Engineer: A phenylalanine on one of the target's helices has several binder side chains gathered around it. The target is a bacterial oxidoreductase of the SDR family, with this sequence: MRPSTEENCKNIVTQAVEAFSRVDILVVASGKNDVAKIHDMAPARFLDVMDANVTQSWLMAKAVTVQMLKQGEGGKIVLMSSARGLLGHPAGYTAYCASKSAVDGMTKALGCELGSSGITVNAIAPTVFRSPLTEWMFGDDEKAKTTRAGFLARVPKGRLGEPSDLAGPLLFLTSRASDFYTGHVLYADGGYTTG

The starting design is an 88-residue minibinder: MEEDVFAFVLKFNKKKILVVIDADDDEDLEFFIDFLESFLLLAARNSRNRPRFKFKPIFLNNDPDKRDKIAKEFEKIVEKVEKEQEKN

Co-folded model of the target and the binder:
Amino acid sequence: MRPSTEENCKNIVTQAVEAFSRVDILVVASGKNDVAKIHDMAPARFLDVMDANVTQSWLMAKAVTVQMLKQGEGGKIVLMSSARGLLGHPAGYTAYCASKSAVDGMTKALGCELGSSGITVNAIAPTVFRSPLTEWMFGDDEKAKTTRAGFLARVPKGRLGEPSDLAGPLLFLTSRASDFYTGHVLYADGGYTTG
Amino acid sequence: MEEDVFAFVLKFNKKKILVVIDADDDEDLEFFIDFLESFLLLAARNSRNRPRFKFKPIFLNNDPDKRDKIAKEFEKIVEKVEKEQEKN
Repeated sequence: MRPSTEENCKNIVTQAVEAFSRVDILVVASGKNDVAKIHDMAPARFLDVMDANVTQSWLMAKAVTVQMLKQGEGGKIVLMSSARGLLGHPAGYTAYCASKSAVDGMTKALGCELGSSGITVNAIAPTVFRSPLTEWMFGDDEKAKTTRAGFLARVPKGRLGEPSDLAGPLLFLTSRASDFYTGHVLYADGGYTTG
Repeated sequence: MEEDVFAFVLKFNKKKILVVIDADDDEDLEFFIDFLESFLLLAARNSRNRPRFKFKPIFLNNDPDKRDKIAKEFEKIVEKVEKEQEKN
């Protein structure tokens, strides 16, 4: 069951409360990319990206917020954004960039709205990370080498991210150390978005 | 809409954390599992009280074989975290 329907999101929260009596922190780790040039992209594909990245995150945040308000003890919400939420890209990323910009917008709006309830809402925004999805960038052909060199020229740290680079941001945003942070996007990007 | 969604509730420093992972394919799922593992190992290394992590997987309309595979992956994470805590 995907958290793409309000009923599914309510069911997830109900089961979490059945297991542990409460929810104090929500982490939504979702992301879909579907690359196509605008003239080639069917509208249904665009909408699928928006549904997966925006609607599902919003519905989960809504369902958990209802529970946190019932509890009356505040909480923390962490969403997954991207460097693409701040920056564009020429390779057919209109759906992805739009969706992650929308996540950034939701983060700001909910941070403002829920602060008086003691609920913080923040996002982690990674750049390109080494993963099975990005493995082609590590090939030896000239296209892979050129693409990798072009990207890394814009990364002050000089490397791609690893999943472990996200662990620190998540630990910070899920602990009391972040109680005075809300509505913000934390870029885990090796400096990619600073230049 | 028949893809598996994973939600996990875990206890960390008396807080109950709901983690929702919605991955398009096995490669995205592997990334999110690696991310979660890295977070839990970091938390274990930096805890003075040696917290015990409890996981309650939430599977909604899932293939039983895929569900079992993913439960095994999380058991491996729990074992690795427990070993890391024993080193402290």

How do they fit together?

Analyst: Every structure and outcome here comes from computer prediction, and none is an experimental measurement. That phenylalanine is target F20, flanked by binder V9, K16, K54 and K56. The binder's second strand pairs with the target strand running from I25, while its first helix lays F31, F35, F39 and L42 across a mostly nonpolar surface that includes target P163, L166, A167, L170 and L171.

Engineer: What happens with the binder replacements K16A and D22E?

Analyst: The variant ranks better and becomes the running best. Binder A16 gives up touching target F20 but keeps its backbone hydrogen bonds to D24 and I25, which need no long side chain. Binder E22 loses the aspartate's salt bridge to target R2 and its hydrogen bonds to A29 and Q56, bonding instead to the G31 backbone. These trades don't clearly explain the gain.

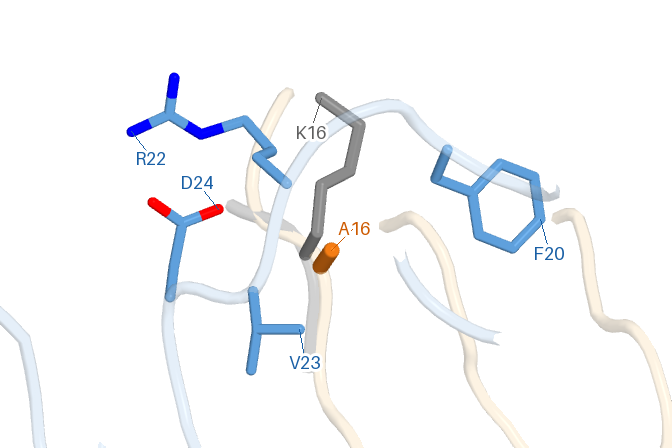
K16A beside target F20, R22, V23 and D24, with the old side chain gray, the new one orange and target residues blue. Each close-up shows one of several predicted models, with close polar atoms joined by dashes; only those that persist from model to model count as bonds in the text.

Engineer: How about M1I, L18R and L42K?

Analyst: That ranks far worse, and the complex cannot be modelled reliably. In the running best, binder M1 touches target Q56, L18 nestles among I12, A16 and L26, and L42 covers A167 and L171. Putting charges into those two greasy spots is a plausible cause, though no replacement is isolated.

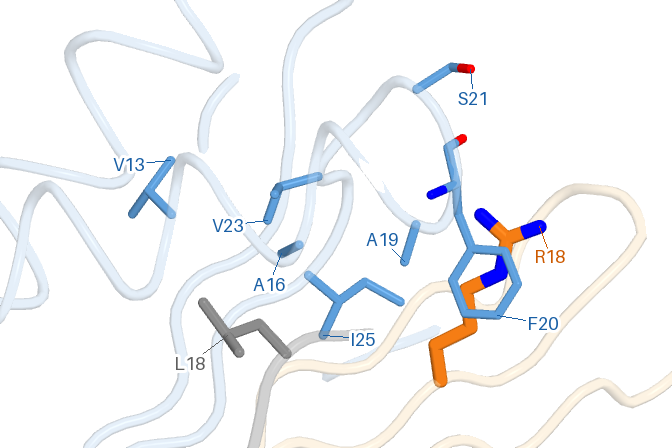
L18R, overlaid on the earlier design's pose, near target V13, A16, F20, V23 and I25.

Engineer: And V20I with E27F and F59D?

Analyst: This set ranks better, and all three carry forward. Binder I20 preserves the strand pairing and the contact with target M60. F27 in the binder's helix meets target L133 as well as P132, nonpolar neighbors that probably suit a ring more than a carboxylate. Binder D59 keeps the backbone hydrogen bond to Q15, and F31 picks up target F129 and L166.

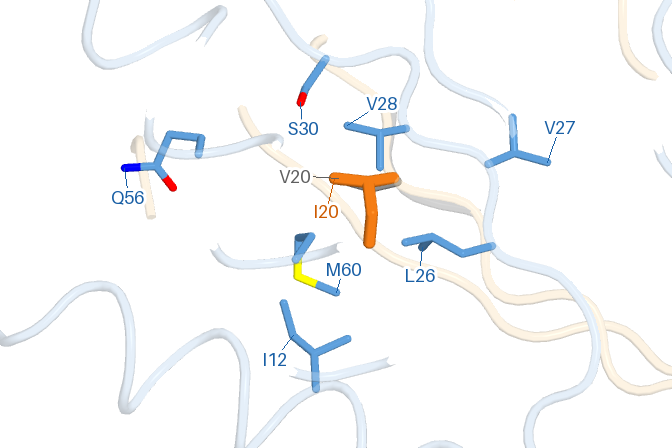
V20I with target I12, L26, V28, S30 and M60.

Engineer: What do K15Y, F31A and L42I do?

Analyst: They rank far worse. Binder Y15 still lies against target D24, but A31 reaches only P163, leaving F129 and L166, and I42 keeps L171 while losing A167. Binder E22 also drops its hydrogen bond to G31. The thinner nonpolar cover from the helix is the likeliest explanation.

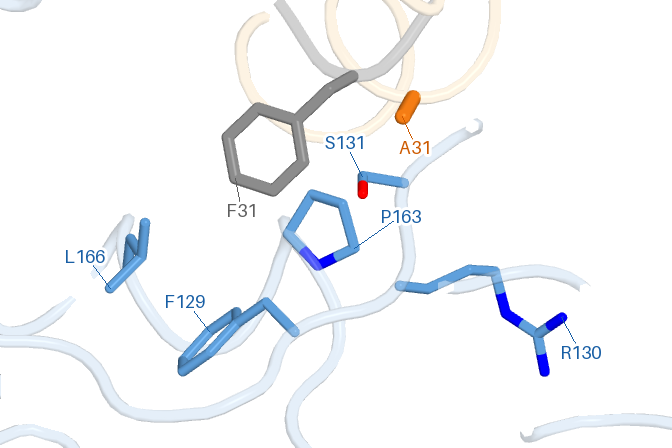
F31A facing target F129, R130, P163 and L166.

Engineer: Suppose the replacements are I20M, L42I and I58L.

Analyst: The result ranks worse. Binder M20 adds target I12 to its contact with M60, while loop residue L58 lets go of I12 and stays on Q15 and A16. Binder I42 has the same partners as the leucine. Such modest shifts leave the decline unexplained.

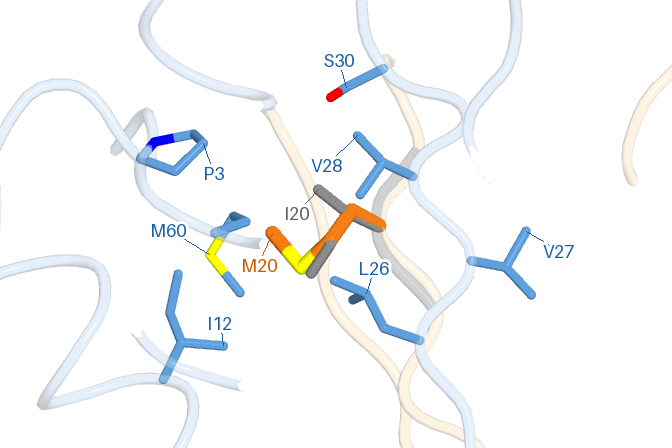
I20M among target I12, L26, V28 and M60.

Engineer: Where do A16L, F39Y and K56Y land?

Analyst: Far worse than the running best. Binder L16 reaches target F20, Y56 keeps the lysine's contacts with A19 and F20, and Y39 adds A167 and a hydrogen bond to T174. Meanwhile binder K11 leaves F20 and V19 leaves V27. Crowding around F20 may be responsible, but the contacts don't settle it.

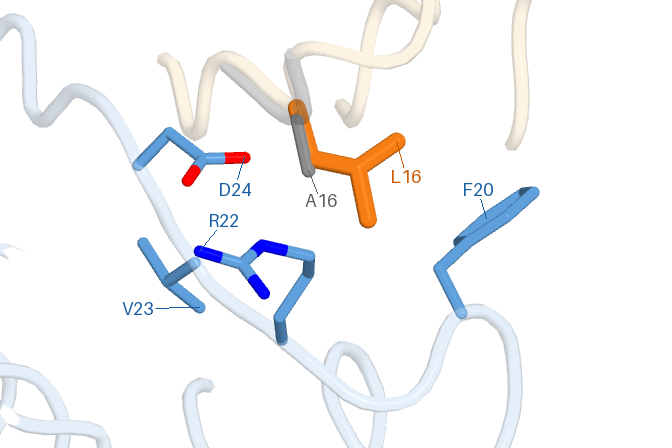
A16L next to target F20, R22, V23 and D24.

Engineer: What about F27W and F39P?

Analyst: The pair ranks worse. Binder W27 stays on target P132 but exchanges L133 for E135. P39 still touches L170 and L171 and adds A167, yet proline lacks the backbone NH that a helix uses for hydrogen bonding. A disturbed helix could explain why binder F31 loses F129 and L166, and L42 loses A167.

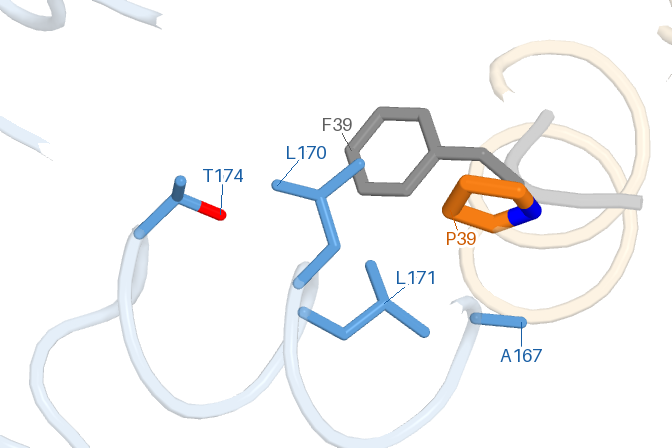
F39P opposite target A167, L170, L171 and T174.

Engineer: How does a variant with L18I, E30D and D59I fare?

Analyst: It ranks worse, even though binder I18 keeps the strand pairing and adds target V13, A16 and V23 to I12 and L26. Binder D30 loses a marginal contact with P132, I59 forfeits the backbone hydrogen bond to Q15, and K56 leaves F20. Those losses may matter, or isoleucine's branching may fit the pocket less comfortably.

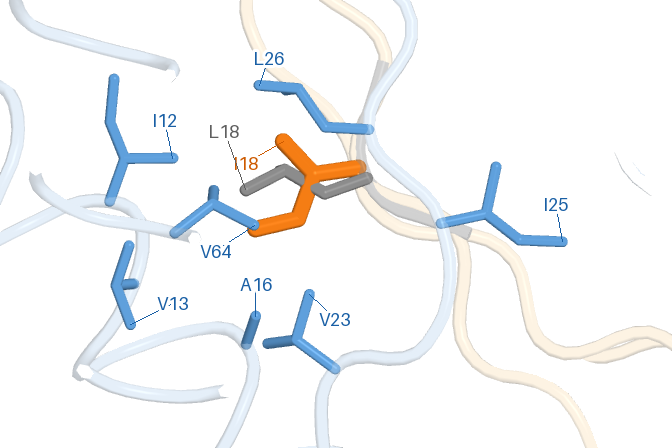
L18I surrounded by target I12, V13, A16, V23 and L26.

Engineer: Take F27Y, L42M and D59T.

Analyst: The ranking is about level, so the running best stays. Binder Y27 trades contact with target L133 for a hydrogen bond to E135. M42 retains A167 and L171 and adds G168, and T59 maintains the backbone bond to Q15. These look like roughly even exchanges, with methionine supplying nonpolar bulk much as leucine does.

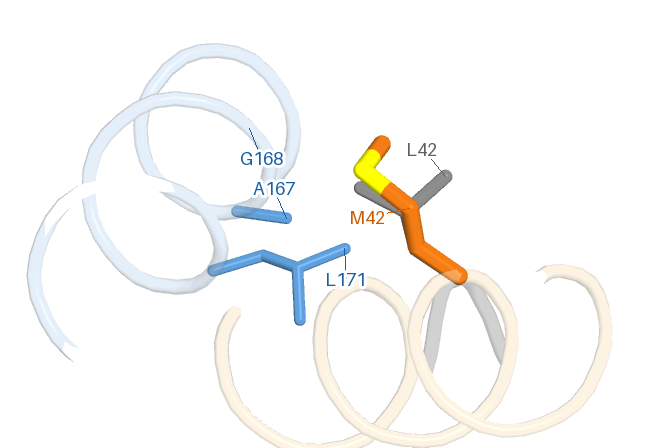
L42M against target A167, G168 and L171.

Engineer: What comes of E2F, F31M and L60M?

Analyst: They rank about the same and are not kept. Binder F2 leans on target R2, which the glutamate only grazes, and M60 adds backbone pairing with target M1 while staying on I12. Binder M31 keeps P163 but swaps F129 and L166 for R130. Either methionine is an adequate substitute there, or the other gains offset it.

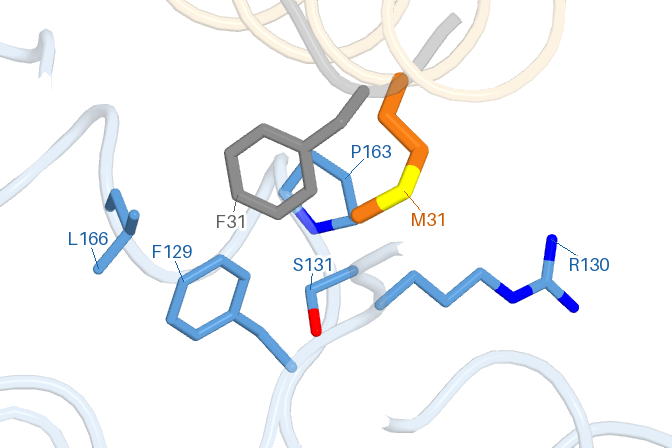
F31M near target F129, R130, P163 and L166.

Engineer: And F31M together with L18Q and L42F?

Analyst: That combination ranks far worse, with no dependable placement of the binder. F31M is tolerated in the previous variant, so suspicion falls on the other two. Binder Q18 would bring a polar amide to the leucine's place between target I12 and L26, and F42 would put a bulky ring over A167 and L171.

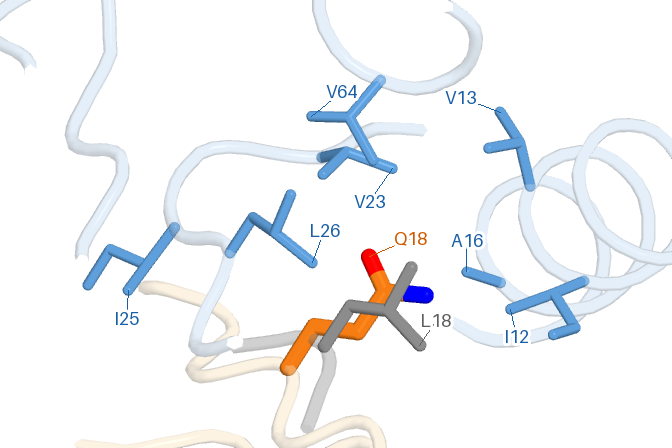
L18Q amid target I12, V13, A16, V23 and L26.

Engineer: What is the effect of K14E, E22L and L42R?

Analyst: The variant ranks worse. Binder position 14 only skims target R22 and D24 with either charge. L22 gains target P3, V28 and backbone pairing with A29, but loses the hydrogen bond to G31. Binder R42 bonds to the S164 backbone and abandons L171. The new contacts apparently don't repay the lost ones.

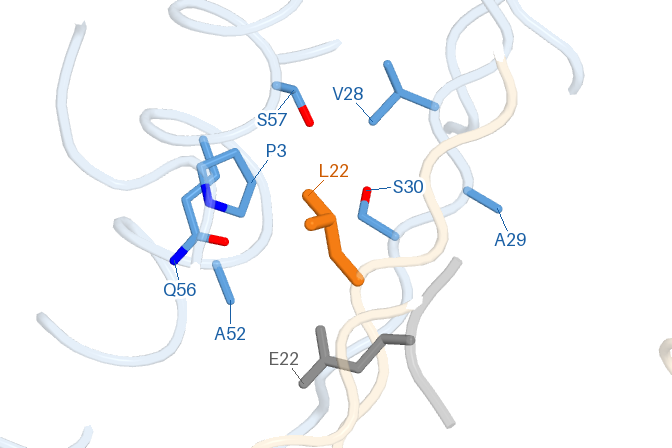
E22L beside target P3, V28, A29 and S30.

Engineer: How do V9P, L18M and F39Y rank?

Analyst: Far worse. Binder P9 still touches target A16 and F20, M18 keeps I12 and L26, and Y39 again bonds to T174. Elsewhere, binder contacts with F20 through K56, Q15 through D59 and L166 through F31 disappear. Proline may distort the binder's first strand, though the other replacements cannot be cleared on this variant alone.

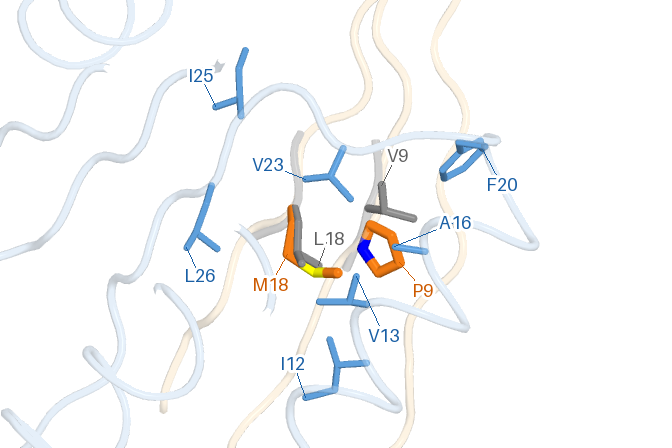
L18M and V9P with target I12, A16, F20 and L26.

Engineer: What about F32Y, F35W and F39Y?

Analyst: This variant ranks better and takes over as the running best. Binder Y32 bonds to the backbone of target A29, where the phenylalanine has no stable contact. W35 extends from L166 and L170 to A29, M80 and P163, and hydrogen bonds to the L166 backbone. Y39 keeps L170 and L171, adding A167 and the bond to T174. Each ring now offers a polar group, which plausibly helps anchor the helix. F39Y also appears in two variants that rank far worse, so the credit belongs to the set.

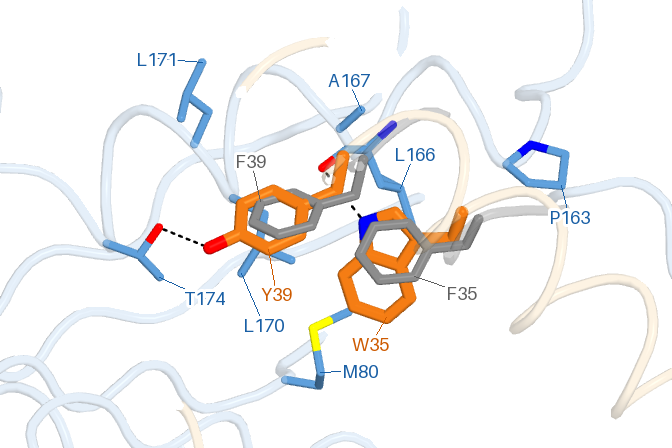
F35W and F39Y against target M80, P163, L166, A167, L170, L171 and T174.

Engineer: From there, what do L10Y, F27Y and I58N give?

Analyst: A design that ranks far worse. Binder position 10 remains peripheral to target F20, and Y27 trades R130 and S131 for L133 while keeping P132. N58 scarcely reaches I12, whereas the isoleucine covers I12, Q15 and A16. Binder hydrogen bonds to A29 from Y32, S30 from I20 and G31 from E22 also vanish. Since F27Y is tolerated earlier, the polar residue at 58 is a stronger suspect.

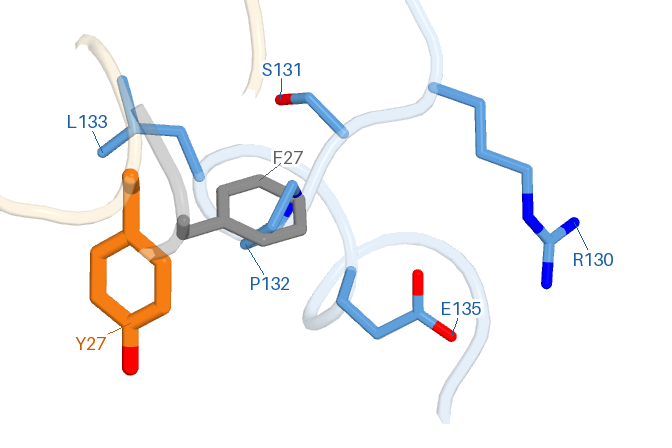
F27Y alongside target R130, S131, P132, L133 and E135.

Engineer: And K15G, W35A and I58H?

Analyst: These rank far worse. Binder G15 all but loses target D24. A35 retains only P163 and L166, surrendering A29, M80, L170 and the tryptophan's hydrogen bond. H58 touches N8 and I12 but leaves Q15 and A16. Stripping nonpolar cover from both the helix and the loop probably accounts for much of the drop.

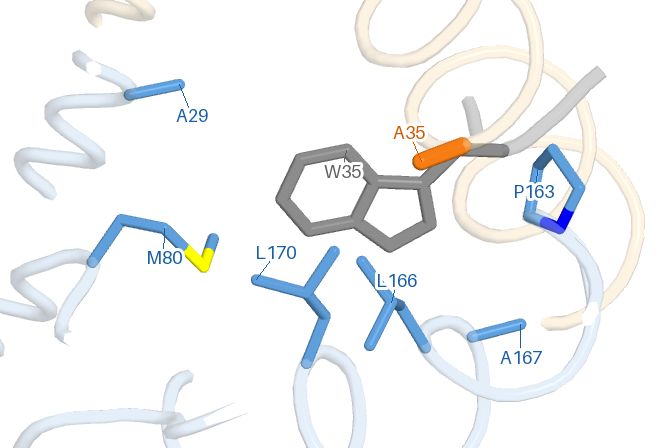
W35A facing target A29, M80, P163, L166 and L170.

Engineer: Which design is best overall?

Analyst: The one carrying K16A, V20I, D22E, E27F, F32Y, F35W, F39Y and F59D. It ranks far better than the start, and its interface is predicted with confidence. Its sequence is: MEEDVFAFVLKFNKKAILVIIEADDDFDLEFYIDWLESYLLLAARNSRNRPRFKFKPIDLNNDPDKRDKIAKEFEKIVEKVEKEQEKN

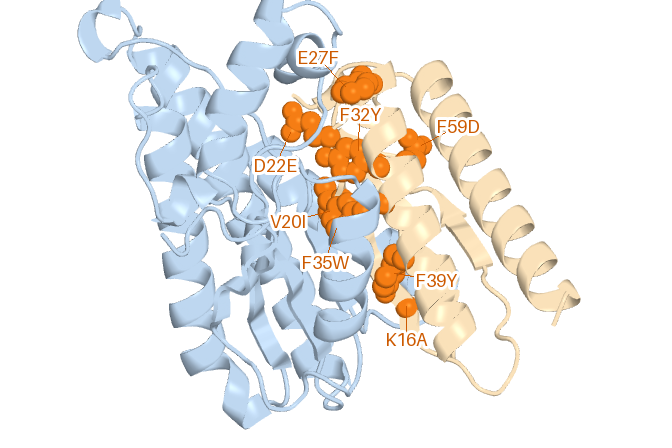
The whole final complex, with the target pale blue, the binder pale orange and side chains that differ from the start as orange spheres.

Engineer: So what does this target want from a binder?

Analyst: The predictions favor a paired strand with nonpolar support on both sides, although every variant mixes replacements, so individual preferences are inferences. Binder positions 16, 18 and 20 supply backbone hydrogen bonds along target D24 to S30. Alanine suffices at 16, leucine is favored at 18 and isoleucine at 20, while glutamate at 22 reaches the G31 backbone. Binder V9 and I58 cover the target helix from I12 to F20.

On the binder's helix, the predictions favor phenylalanine at 27 against target P132, and phenylalanine or possibly methionine at 31 against P163. They favor tryptophan at 35 together with tyrosines at 32 and 39, combining nonpolar cover with hydrogen bonds to target L166, A29 and T174. Leucine or methionine suits 42, over A167.

They argue against polar or charged side chains at 18 and 58, positive charge at 42, alanine at 31 or 35, and proline within the binder's strand or helix.